Side-chain requirements of an antibody Fv directed at Crossiella chorismate-pyruvate lyase

The site considered here on chorismate-pyruvate lyase from Crossiella asks a binder to cover three unlike surfaces at once: a proline-rich N-terminal loop, a largely nonpolar helical stretch, and strands that mix hydrophobic with charged side chains. Prolines offer no backbone NH for hydrogen bonding, and charged groups are costly to bury without a partner. All complexes described are computational models, and every binding outcome is a prediction drawn from them, not a measurement.

Target sequence, possibly a single domain of the enzyme: MPVPLGDLSDLPATTRMLLAADGSTTALLEALLRAPLTAVVDRQETHTANSVPAPLREMLRTARGGGYVHRHSRLLTPTEQVVSINLVLLPRQEADALIPPGQRPLGRHLTGNRLAAGREALGRFTAHWPPRSGLEPCVGKDYLIHLRSGARIYVRELFNPCLVAPR

Starting Fv: VH: EVQLVQSGAEVKKPGESLRISCKGSGYSFTSYYISWVRQMPGKGLEWMGRIYPRDSNTNYSPSFQGHVTLSADKSISTAYLQWSSLKASDTAIYYCARSMEFPFLGFDSWGQGTLVTVSS VL: DIQMTQSPSSLSASVGDRVTITCRASQSIGIRLNWYQQKPGKAPKLLIYAAKYLKSGVPSRFSGRLSGTDFTLTISSLQPEDFATYYCQQDFSLPFTFGQGTKVEIK

The predicted pose of the binder on its target:
Amino acid sequence: MPVPLGDLSDLPATTRMLLAADGSTTALLEALLRAPLTAVVDRQETHTANSVPAPLREMLRTARGGGYVHRHSRLLTPTEQVVSINLVLLPRQEADALIPPGQRPLGRHLTGNRLAAGREALGRFTAHWPPRSGLEPCVGKDYLIHLRSGARIYVRELFNPCLVAPR
Amino acid sequence: EVQLVQSGAEVKKPGESLRISCKGSGYSFTSYYISWVRQMPGKGLEWMGRIYPRDSNTNYSPSFQGHVTLSADKSISTAYLQWSSLKASDTAIYYCARSMEFPFLGFDSWGQGTLVTVSS
Amino acid sequence: DIQMTQSPSSLSASVGDRVTITCRASQSIGIRLNWYQQKPGKAPKLLIYAAKYLKSGVPSRFSGRLSGTDFTLTISSLQPEDFATYYCQQDFSLPFTFGQGTKVEIK
């Protein structure tokens, strides 16, 4: 389970920058790693509204209640090294317009098609890598993306500790 | 229905040990942090620490580090707060509380409280 | 550690009054602030999370707002069941910390 991370002063410079940034995470990681990244979608499923915690549903509401698309993905380097493990929650009614084709990272798709209006940080934290089964500490962050349509999506990103040092 | 049921009131003397319990029901016990919160007589709320029952990962407030021990028995959905040697200043009501589901960490369910009285 | 300073420590009010309680964080905590209500002899109850979002079942007369590190809880029209002690609490960083509380009493 994630541990909130309020004080960044003891973290490496690149880690502090990545956690504090309010821009495209994919673009930052590509600059850091000097390599293009691709997304591999491990699971993308539509679930009922109760699949999202009620407090988060209140933040994500657009017009009427409905289901949510749960998109689980990894960002990979050209050598297939896992850079991040990501969860995106999208209202079902918005998903078809927002889900990128092929292997395009979501952040690239939203920026490239001018769909994003802004980001609202929710938190930053330490967690385990990989999630659920890993014992190695990593850092992550979560935020809302405000879309120009007025819809909101939730993003949670965990970063490979070999590439983004958690200490 | 999410419920946290705590063990009953305790009257103890300084130097004695004590373990109080918090049994969770109506939810996946191992999937949520359990925090302990102290309220001294006539005072406010103080966060003592938390435990994640799945792996027993703990975080202590610096004010309580080394003075109390948090543990959990996931087979019976129970969290524990333990002192090896009580002091009179430990007289307080102790609450267990469950954190909301990530990404929020507010305490959305609370036990009824356990009054611990420590006097000679 | 992040200190949470509540004001006032107590206030007296009548049914129907608009009541505002403030909480200031010693550093930036974003929206990571919760409000609790505690009645005598009872456990605290979560009212508001993430500074401004009402917990399900909480009456709409309760609201939360923030500006920088200043947070407010407002009760738009005080009801008899609202006489209680209110606590803010940050969940931005460990250790979690509470404000010292604000007691709302009948005038």
């Amino acid at each position: 389970m994630p541990v909130p991370l309020g004080d960044l002063s003891d973290l490496p410079a690149t880690t502090r920058m990545l956690l504090a940034a309010d821009g495209s995470t994919t673009a930052l990681l590509e600059a850091l790693l000097r390599a293009p990244l691709t997304a591999v979608v491990d699971r993308q499923e539509t679930h009922t509204a109760n699949s999202v915690p009620a407090p988060l549903r209140e933040m994500l509401r657009t017009a009427r209640g409905g289901g949510y698309v749960h998109r689980h993905s990894r960002l990979l380097t050209p050598t297939e090294q896992v850079v991040s493990i990501n969860l995106v929650l999208l209202p079902r009614q918005e998903a078809d317009a927002l889900i990128p084709p092929g292997q395009r990272p979501l952040g690239r798709h939203l920026t490239g098609n001018r769909l994003a209006a802004g980001r609202e940080a929710l938190g930053r934290f330490t967690a385990h890598w990989p999630p659920r089964s890993g014992l190695e500490p990593c850092v992550g962050k979560d935020y809302l993306i405000h879309l120009r349509s007025g819809a909101r999506i939730y993003v949670r990103e965990l970063f490979n500790p070999c590439l983004v040092a958690p200490r | 229905e999410v419920q946290l049921v705590q063990s009953g009131a305790e009257v103890k003397k300084p130097g004695e040990s004590l373990r109080i319990s918090c049994k969770g029901s109506g939810y996946s016990f191992t999937s949520y942090y359990i925090s302990w919160v102290r309220q001294m007589p006539g005072k406010g709320l103080e966060w003592m620490g938390r435990i994640y029952p799945r792996d027993s990962n703990t975080n202590y407030s610096p004010s309580f580090q080394g003075h109390v021990t948090l543990s959990a028995d996931k087979s019976i959905s129970t969290a524990y707060l333990q002192w090896s040697s009580l002091k009179a200043s430990d007289t307080a009501i102790y609450y267990c509380a469950r954190s909301m589901e990530f990404p929020f960490l507010g305490f959305d369910s609370w036990g009824q409280g356990t009054l611990v009285t420590v006097s000679s | 550690d992040i200190q949470m300073t509540q004001s006032p420590s107590s206030l007296s009010a009548s049914v129907g009054d608009r009541v505002t309680i403030t909480c200031r964080a010693s550093q930036s905590i974003g929206i990571r602030l919760n409000w609790y209500q505690q009645k005598p002899g009872k456990a605290p109850k979560l009212l508001i999370y993430a500074a401004k979002y009402l917990k399900s079942g909480v009456p709409s007369r309760f609201s939360g707002r923030l500006s920088g590190t200043d947070f407010t809880l407002t009760i738009s029209s005080l009801q008899p069941e609202d006489f209680a002690t209110y606590y803010c609490q940050q969940d931005f960083s460990l250790p979690f910390t509470f404000g010292q509380g604000t007691k709302v009493e009948i005038k």

Binder residues carry the prefix HC (heavy chain) or LC (light chain), and unprefixed residues belong to the target. Numbering is sequential along each chain, not by an antibody scheme. Each design makes one substitution in the current lead, initially the starting Fv, and is compared with that lead.

Design 1 carries LC Tyr53Trp in CDR-L2, where the tyrosine lies against Met59 of the target helix. Predicted binding is much weaker. No reliable pose emerges, so new contacts cannot be assigned, but the larger indole may not fit beside the helix.

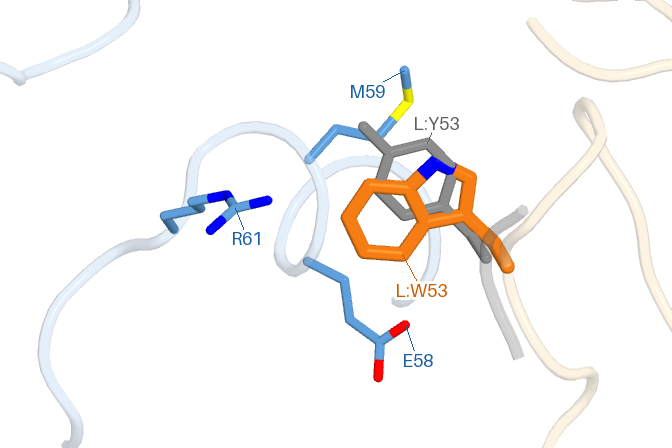
LC Tyr53Trp near Glu58, Met59 and Arg61, with the old side chain in gray, the new one in orange and target residues in blue. In every panel, a dashed line is a polar contact in that particular model; a bond that most other predictions lack is treated as absent in the text.

In design 2, HC Leu105Pro replaces a CDR-H3 leucine that rests on Pro4 of the N-terminal loop. It underperforms badly in silico, and the model cannot place the Fv with confidence. Proline shortens the side chain and restricts the backbone, so it could both give up the Pro4 contact and distort CDR-H3.

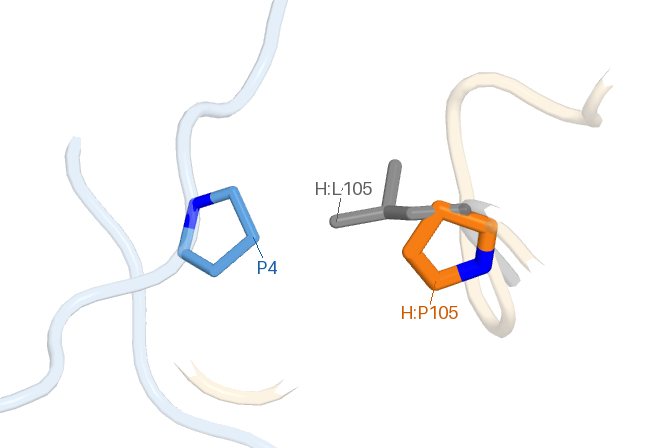
HC Leu105Pro beside target Pro4.

Design 3, LC Tyr53Thr, exchanges the ring on Met59 for a small, branched alcohol. This is predicted to weaken binding greatly, and the pose becomes uncertain. Threonine probably cannot reach far enough to cover the methionine, whose sulfur and methyl group pair well with aromatic rings.

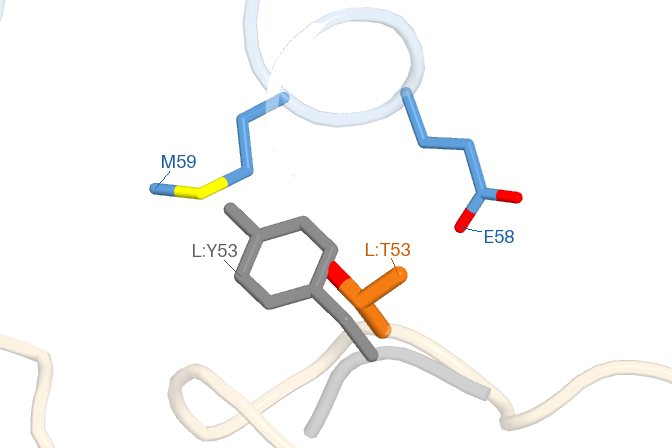
LC Tyr53Thr with target Glu58 and Met59.

Design 4 introduces LC Arg32Gln in CDR-L1. The arginine lies along Leu122 on a target strand and hydrogen-bonds to its backbone. Predicted binding falls sharply, with no dependable pose. Glutamine can also donate hydrogen bonds, but it is shorter and neutral, and may be unable to serve both roles.

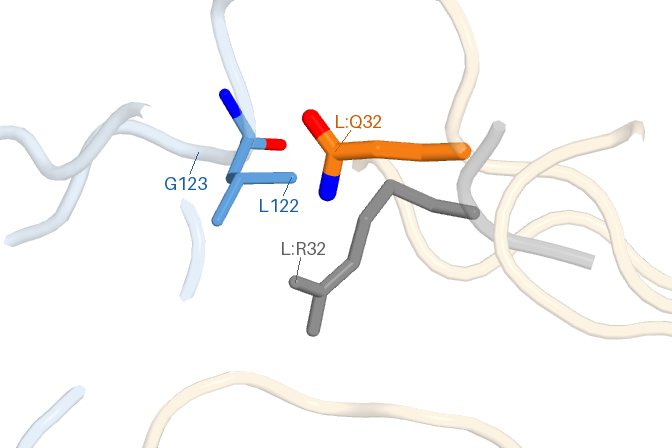
LC Arg32Gln with target Leu122 and Gly123.

In design 5, LC Phe92Leu alters a CDR-L3 ring that contacts Gly6 and Arg124. Predicted binding is essentially unchanged. The leucine only grazes Pro4, Leu5, Leu122, Gly123 and Arg124, and LC Leu94 loses contact with Val3. A looser nonpolar group apparently suffices between the loop and the strand, although the substitution is not kept.

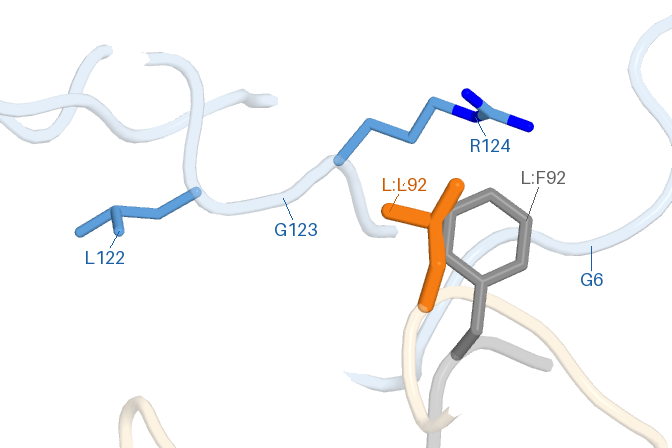
LC Phe92Leu among target Gly6, Leu122, Gly123 and Arg124.

Design 6, LC Phe92Gln, puts an amide in place of the same ring on Gly6 and Arg124. It underperforms the current lead in silico. Glutamine brushes much the same residues as leucine did, plus Gly6, and LC Leu94 again leaves Val3. With contacts so similar, polarity is the likelier cause, since the amide may shed water without finding a hydrogen-bond partner.

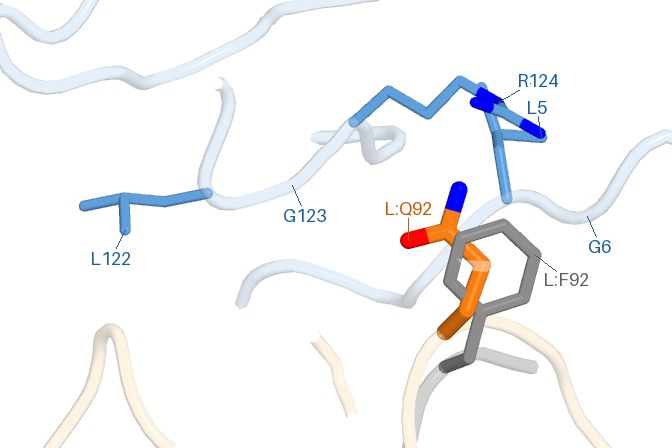
LC Phe92Gln among target Leu5, Gly6, Leu122, Gly123 and Arg124.

Design 7 carries LC Tyr49Asp at a framework position, where the tyrosine covers Pro55 and hydrogen-bonds to its backbone. Predicted binding is far weaker, and no trustworthy pose is found. Aspartate lacks both the ring and the hydroxyl donor, and its charge may be unwelcome near Glu58.

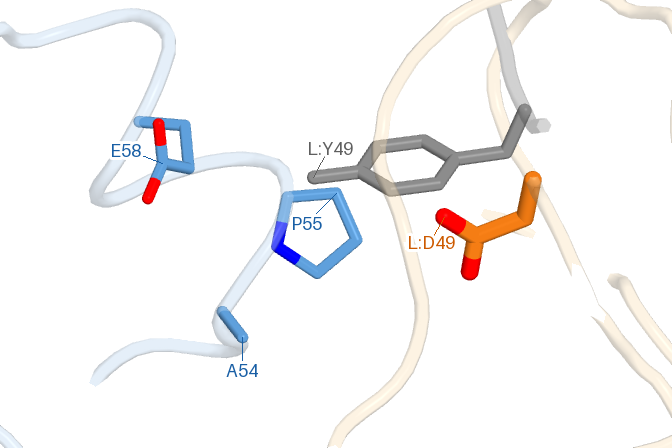
LC Tyr49Asp with target Ala54, Pro55 and Glu58.

Design 8, LC Tyr53Phe, removes only the hydroxyl from the residue on Met59. It performs on a par with the current lead in silico and is not adopted. Phenylalanine retains the Met59 contact. Alongside the tryptophan and threonine results, this suggests that a six-membered ring is what matters here and that the hydroxyl is dispensable.

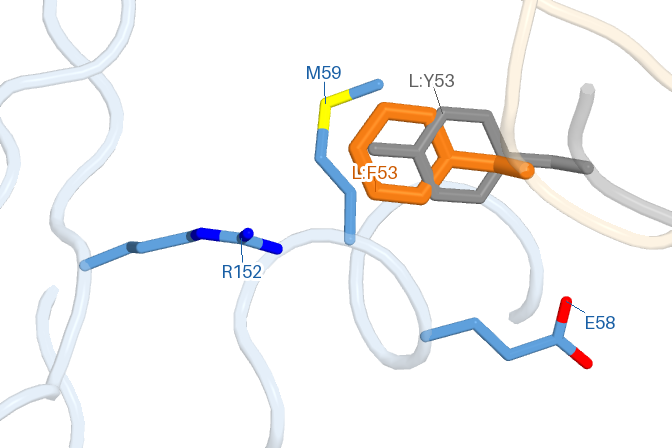
LC Tyr53Phe with target Glu58, Met59 and Arg152.

In design 9, LC Leu94Ser replaces a CDR-L3 leucine that contacts Val3 and Pro4. The substitution is predicted to weaken binding severely, leaving the pose unresolved. A small polar side chain would presumably leave this hydrophobic part of the loop uncovered.

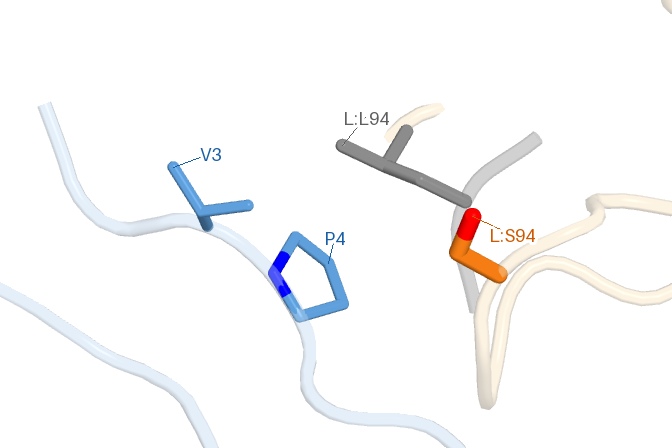
LC Leu94Ser with target Val3 and Pro4.

Design 10, HC Arg54Glu, reverses the charge of a CDR-H2 residue that has no persistent target contact. Predicted binding holds level, and the lead stays as it is. The glutamate likewise stays clear of the target, which may explain the indifference to charge. LC Leu94 loses Val3 here too.

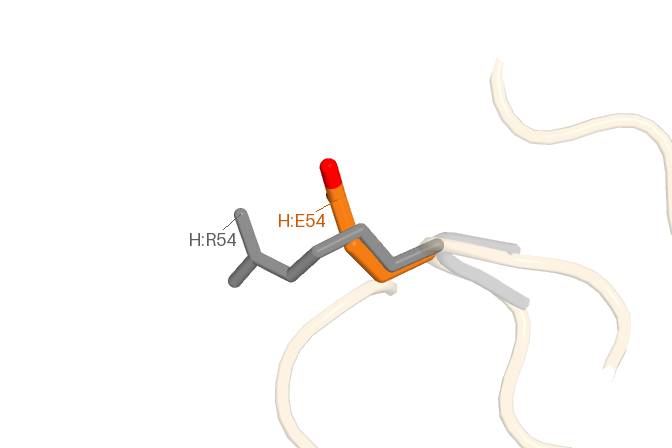
HC Arg54Glu, with the old binder superposed on the new pose and no target residue near enough to draw.

Design 11 makes HC Asp55Asn at the adjacent CDR-H2 position, also without a steady target contact. It outperforms the starting Fv in silico and becomes the current lead. Asparagine forms no lasting contact either, and LC Leu94 parts from Val3, so the contacts do not explain the gain. An effect of the lost charge on electrostatics or loop conformation is possible.

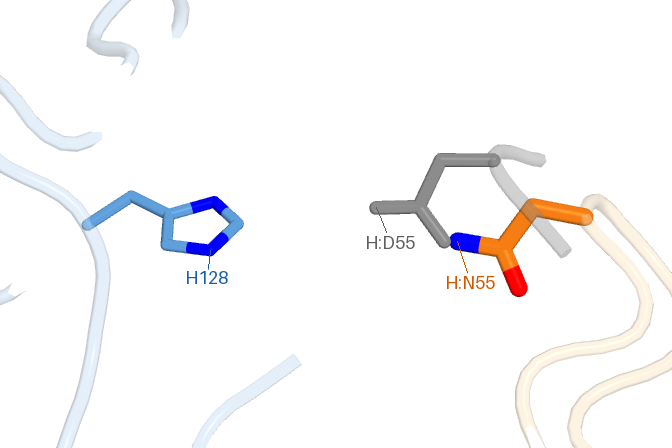
HC Asp55Asn with target His128.

Design 12 adds LC Gly30Leu in CDR-L1, where the glycine does not consistently touch the target. Predicted binding is stronger, and this design, which retains HC Asp55Asn, becomes the current lead. The leucine settles against Ala121, next to the Leu122 already held by LC Ile31 and LC Arg32. It probably helps by extending the nonpolar contact along the strand.

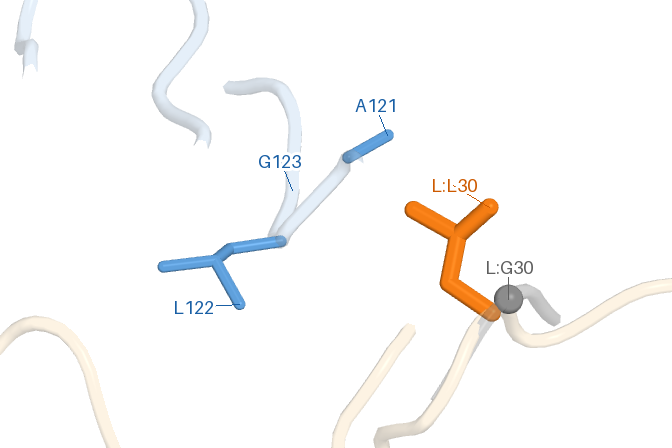
LC Gly30Leu with target Ala121, Leu122 and Gly123.

In design 13, HC Phe107Leu changes a CDR-H3 residue that makes no regular contact with the target. Predicted binding barely moves, and the substitution is left out. The leucine also stays off the target, while LC Leu94 loses its packing on Pro4. Either hydrophobic residue seems able to support the loop.

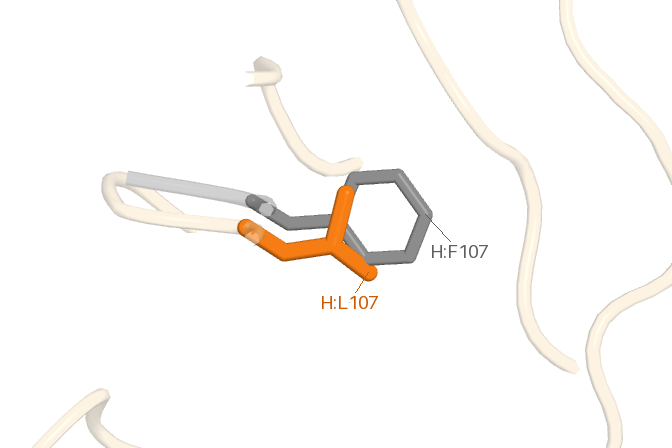
HC Phe107Leu, with no target residue near enough to draw.

Design 14 repeats HC Arg54Glu, now with HC Asp55Asn and LC Gly30Leu present and the arginine still not engaging the target. It matches the current lead in silico and is not retained. Glutamate again finds no partner on the target, suggesting that charge here matters little whichever neighbor is present.

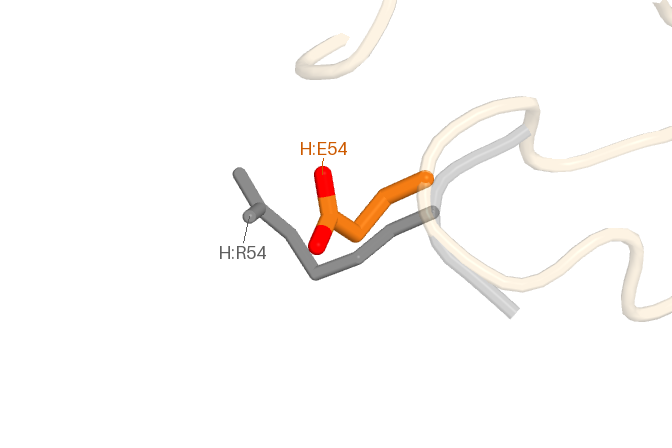
HC Arg54Glu in the current lead, with no target residue near enough to draw.

Design 15 carries LC Ser93Ile in CDR-L3, where the serine lightly brushes Pro4, Gly6 and Asp7. This is predicted to weaken binding. Isoleucine does make firmer contact with Gly6, so added contact alone is no guarantee of improvement. Its branched, nonpolar bulk may strain CDR-L3 or sit poorly near Asp7.

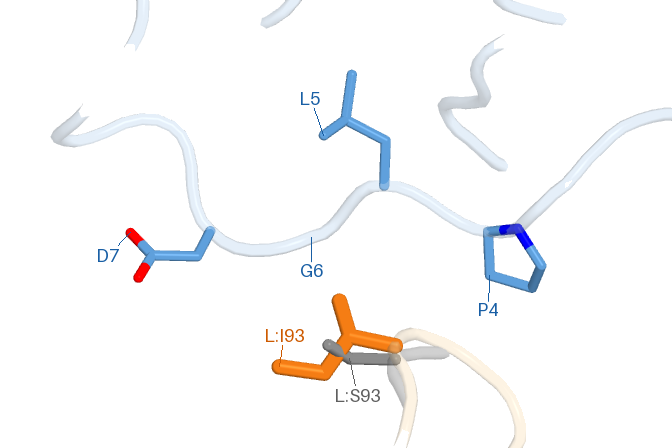
LC Ser93Ile with target Pro4, Leu5, Gly6 and Asp7.

In design 16, HC Phe104Leu replaces the CDR-H3 ring that spans Pro55, Leu56 and Met59. Predicted binding is about the same, and the lead is kept. The interface nevertheless rearranges, with the leucine only skimming Pro4. HC Met100 gains Pro53 and Leu56, and HC Phe102 gains Asp142, while HC Glu101 loses Pro53 and HC Leu105 loses Pro4. The repacking plausibly compensates for the missing ring.

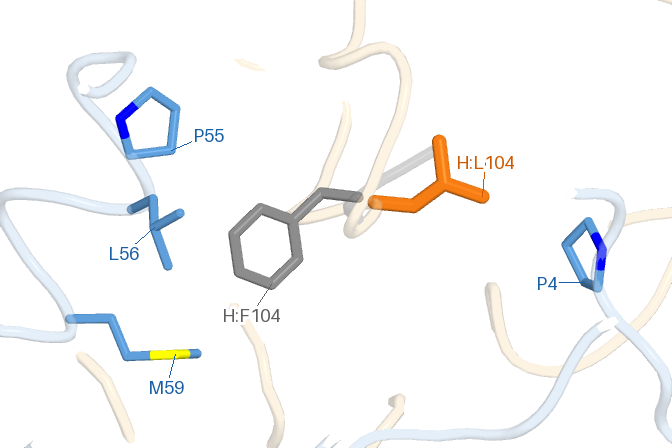
HC Phe104Leu with target Pro4, Pro55, Leu56 and Met59.

Design 17, LC Phe92Trp, enlarges the ring that contacts Gly6 and Arg124. It underperforms the current lead by a wide margin in silico. Tryptophan keeps both contacts and adds a hydrogen bond to the Gly6 backbone, so the contacts do not account for the loss. The indole may be too bulky for a space that accepts phenylalanine or leucine.

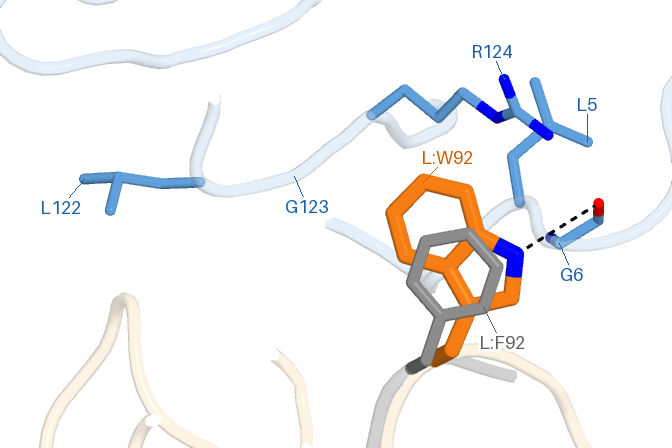
LC Phe92Trp among target Leu5, Gly6, Leu122, Gly123 and Arg124.

The best design overall is design 12, HC Asp55Asn/LC Gly30Leu, whose predicted binding is much stronger than that of the starting Fv. Its interface is modeled with confidence and includes a salt bridge between LC Lys52 and Glu120 that the starting model lacks and that cannot be assigned to either substitution.

Final Fv: VH: EVQLVQSGAEVKKPGESLRISCKGSGYSFTSYYISWVRQMPGKGLEWMGRIYPRNSNTNYSPSFQGHVTLSADKSISTAYLQWSSLKASDTAIYYCARSMEFPFLGFDSWGQGTLVTVSS VL: DIQMTQSPSSLSASVGDRVTITCRASQSILIRLNWYQQKPGKAPKLLIYAAKYLKSGVPSRFSGRLSGTDFTLTISSLQPEDFATYYCQQDFSLPFTFGQGTKVEIK

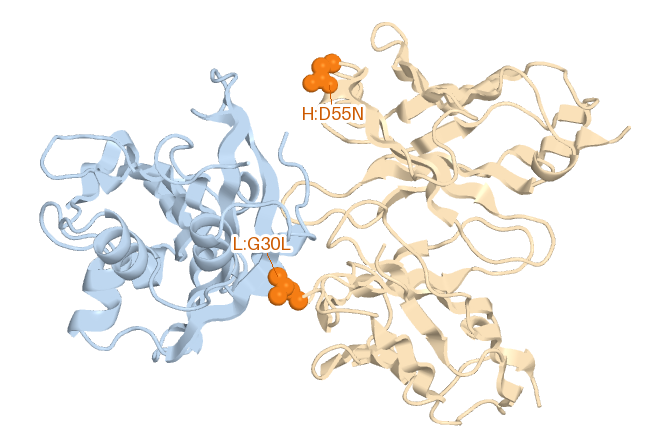
The final complex, with the target in pale blue, the binder in pale orange and the side chains that differ from the start as orange spheres.

For this target, the predictions favor closely fitted nonpolar contacts, anchored by hydrogen bonds to the backbone. On the helix, they favor tyrosine at LC 49 for Pro55 and tyrosine or phenylalanine at LC 53 for Met59. On the strand, they favor arginine at LC 32 for Leu122 and leucine at LC 30 for Ala121. Along the N-terminal loop, they favor leucines at HC 105 and LC 94 around Pro4, phenylalanine or leucine at LC 92, and serine over isoleucine at LC 93. Asparagine is preferred to aspartate at HC 55 for reasons that remain unclear, while HC 54, HC 104 and HC 107 tolerate the replacements tried.

Other contacts in the model go untested by substitution, including HC Tyr33 and HC Tyr52 on Met1, HC Phe102 on Pro2, Phe125 and Arg156, HC Pro103 on Tyr154, and LC Phe96 on Pro4. The predictions argue against shorter polar replacements at LC 32, 49, 53, 92 and 94, against proline at HC 105, and against tryptophan at LC 53 or LC 92, even where it offers an extra hydrogen bond.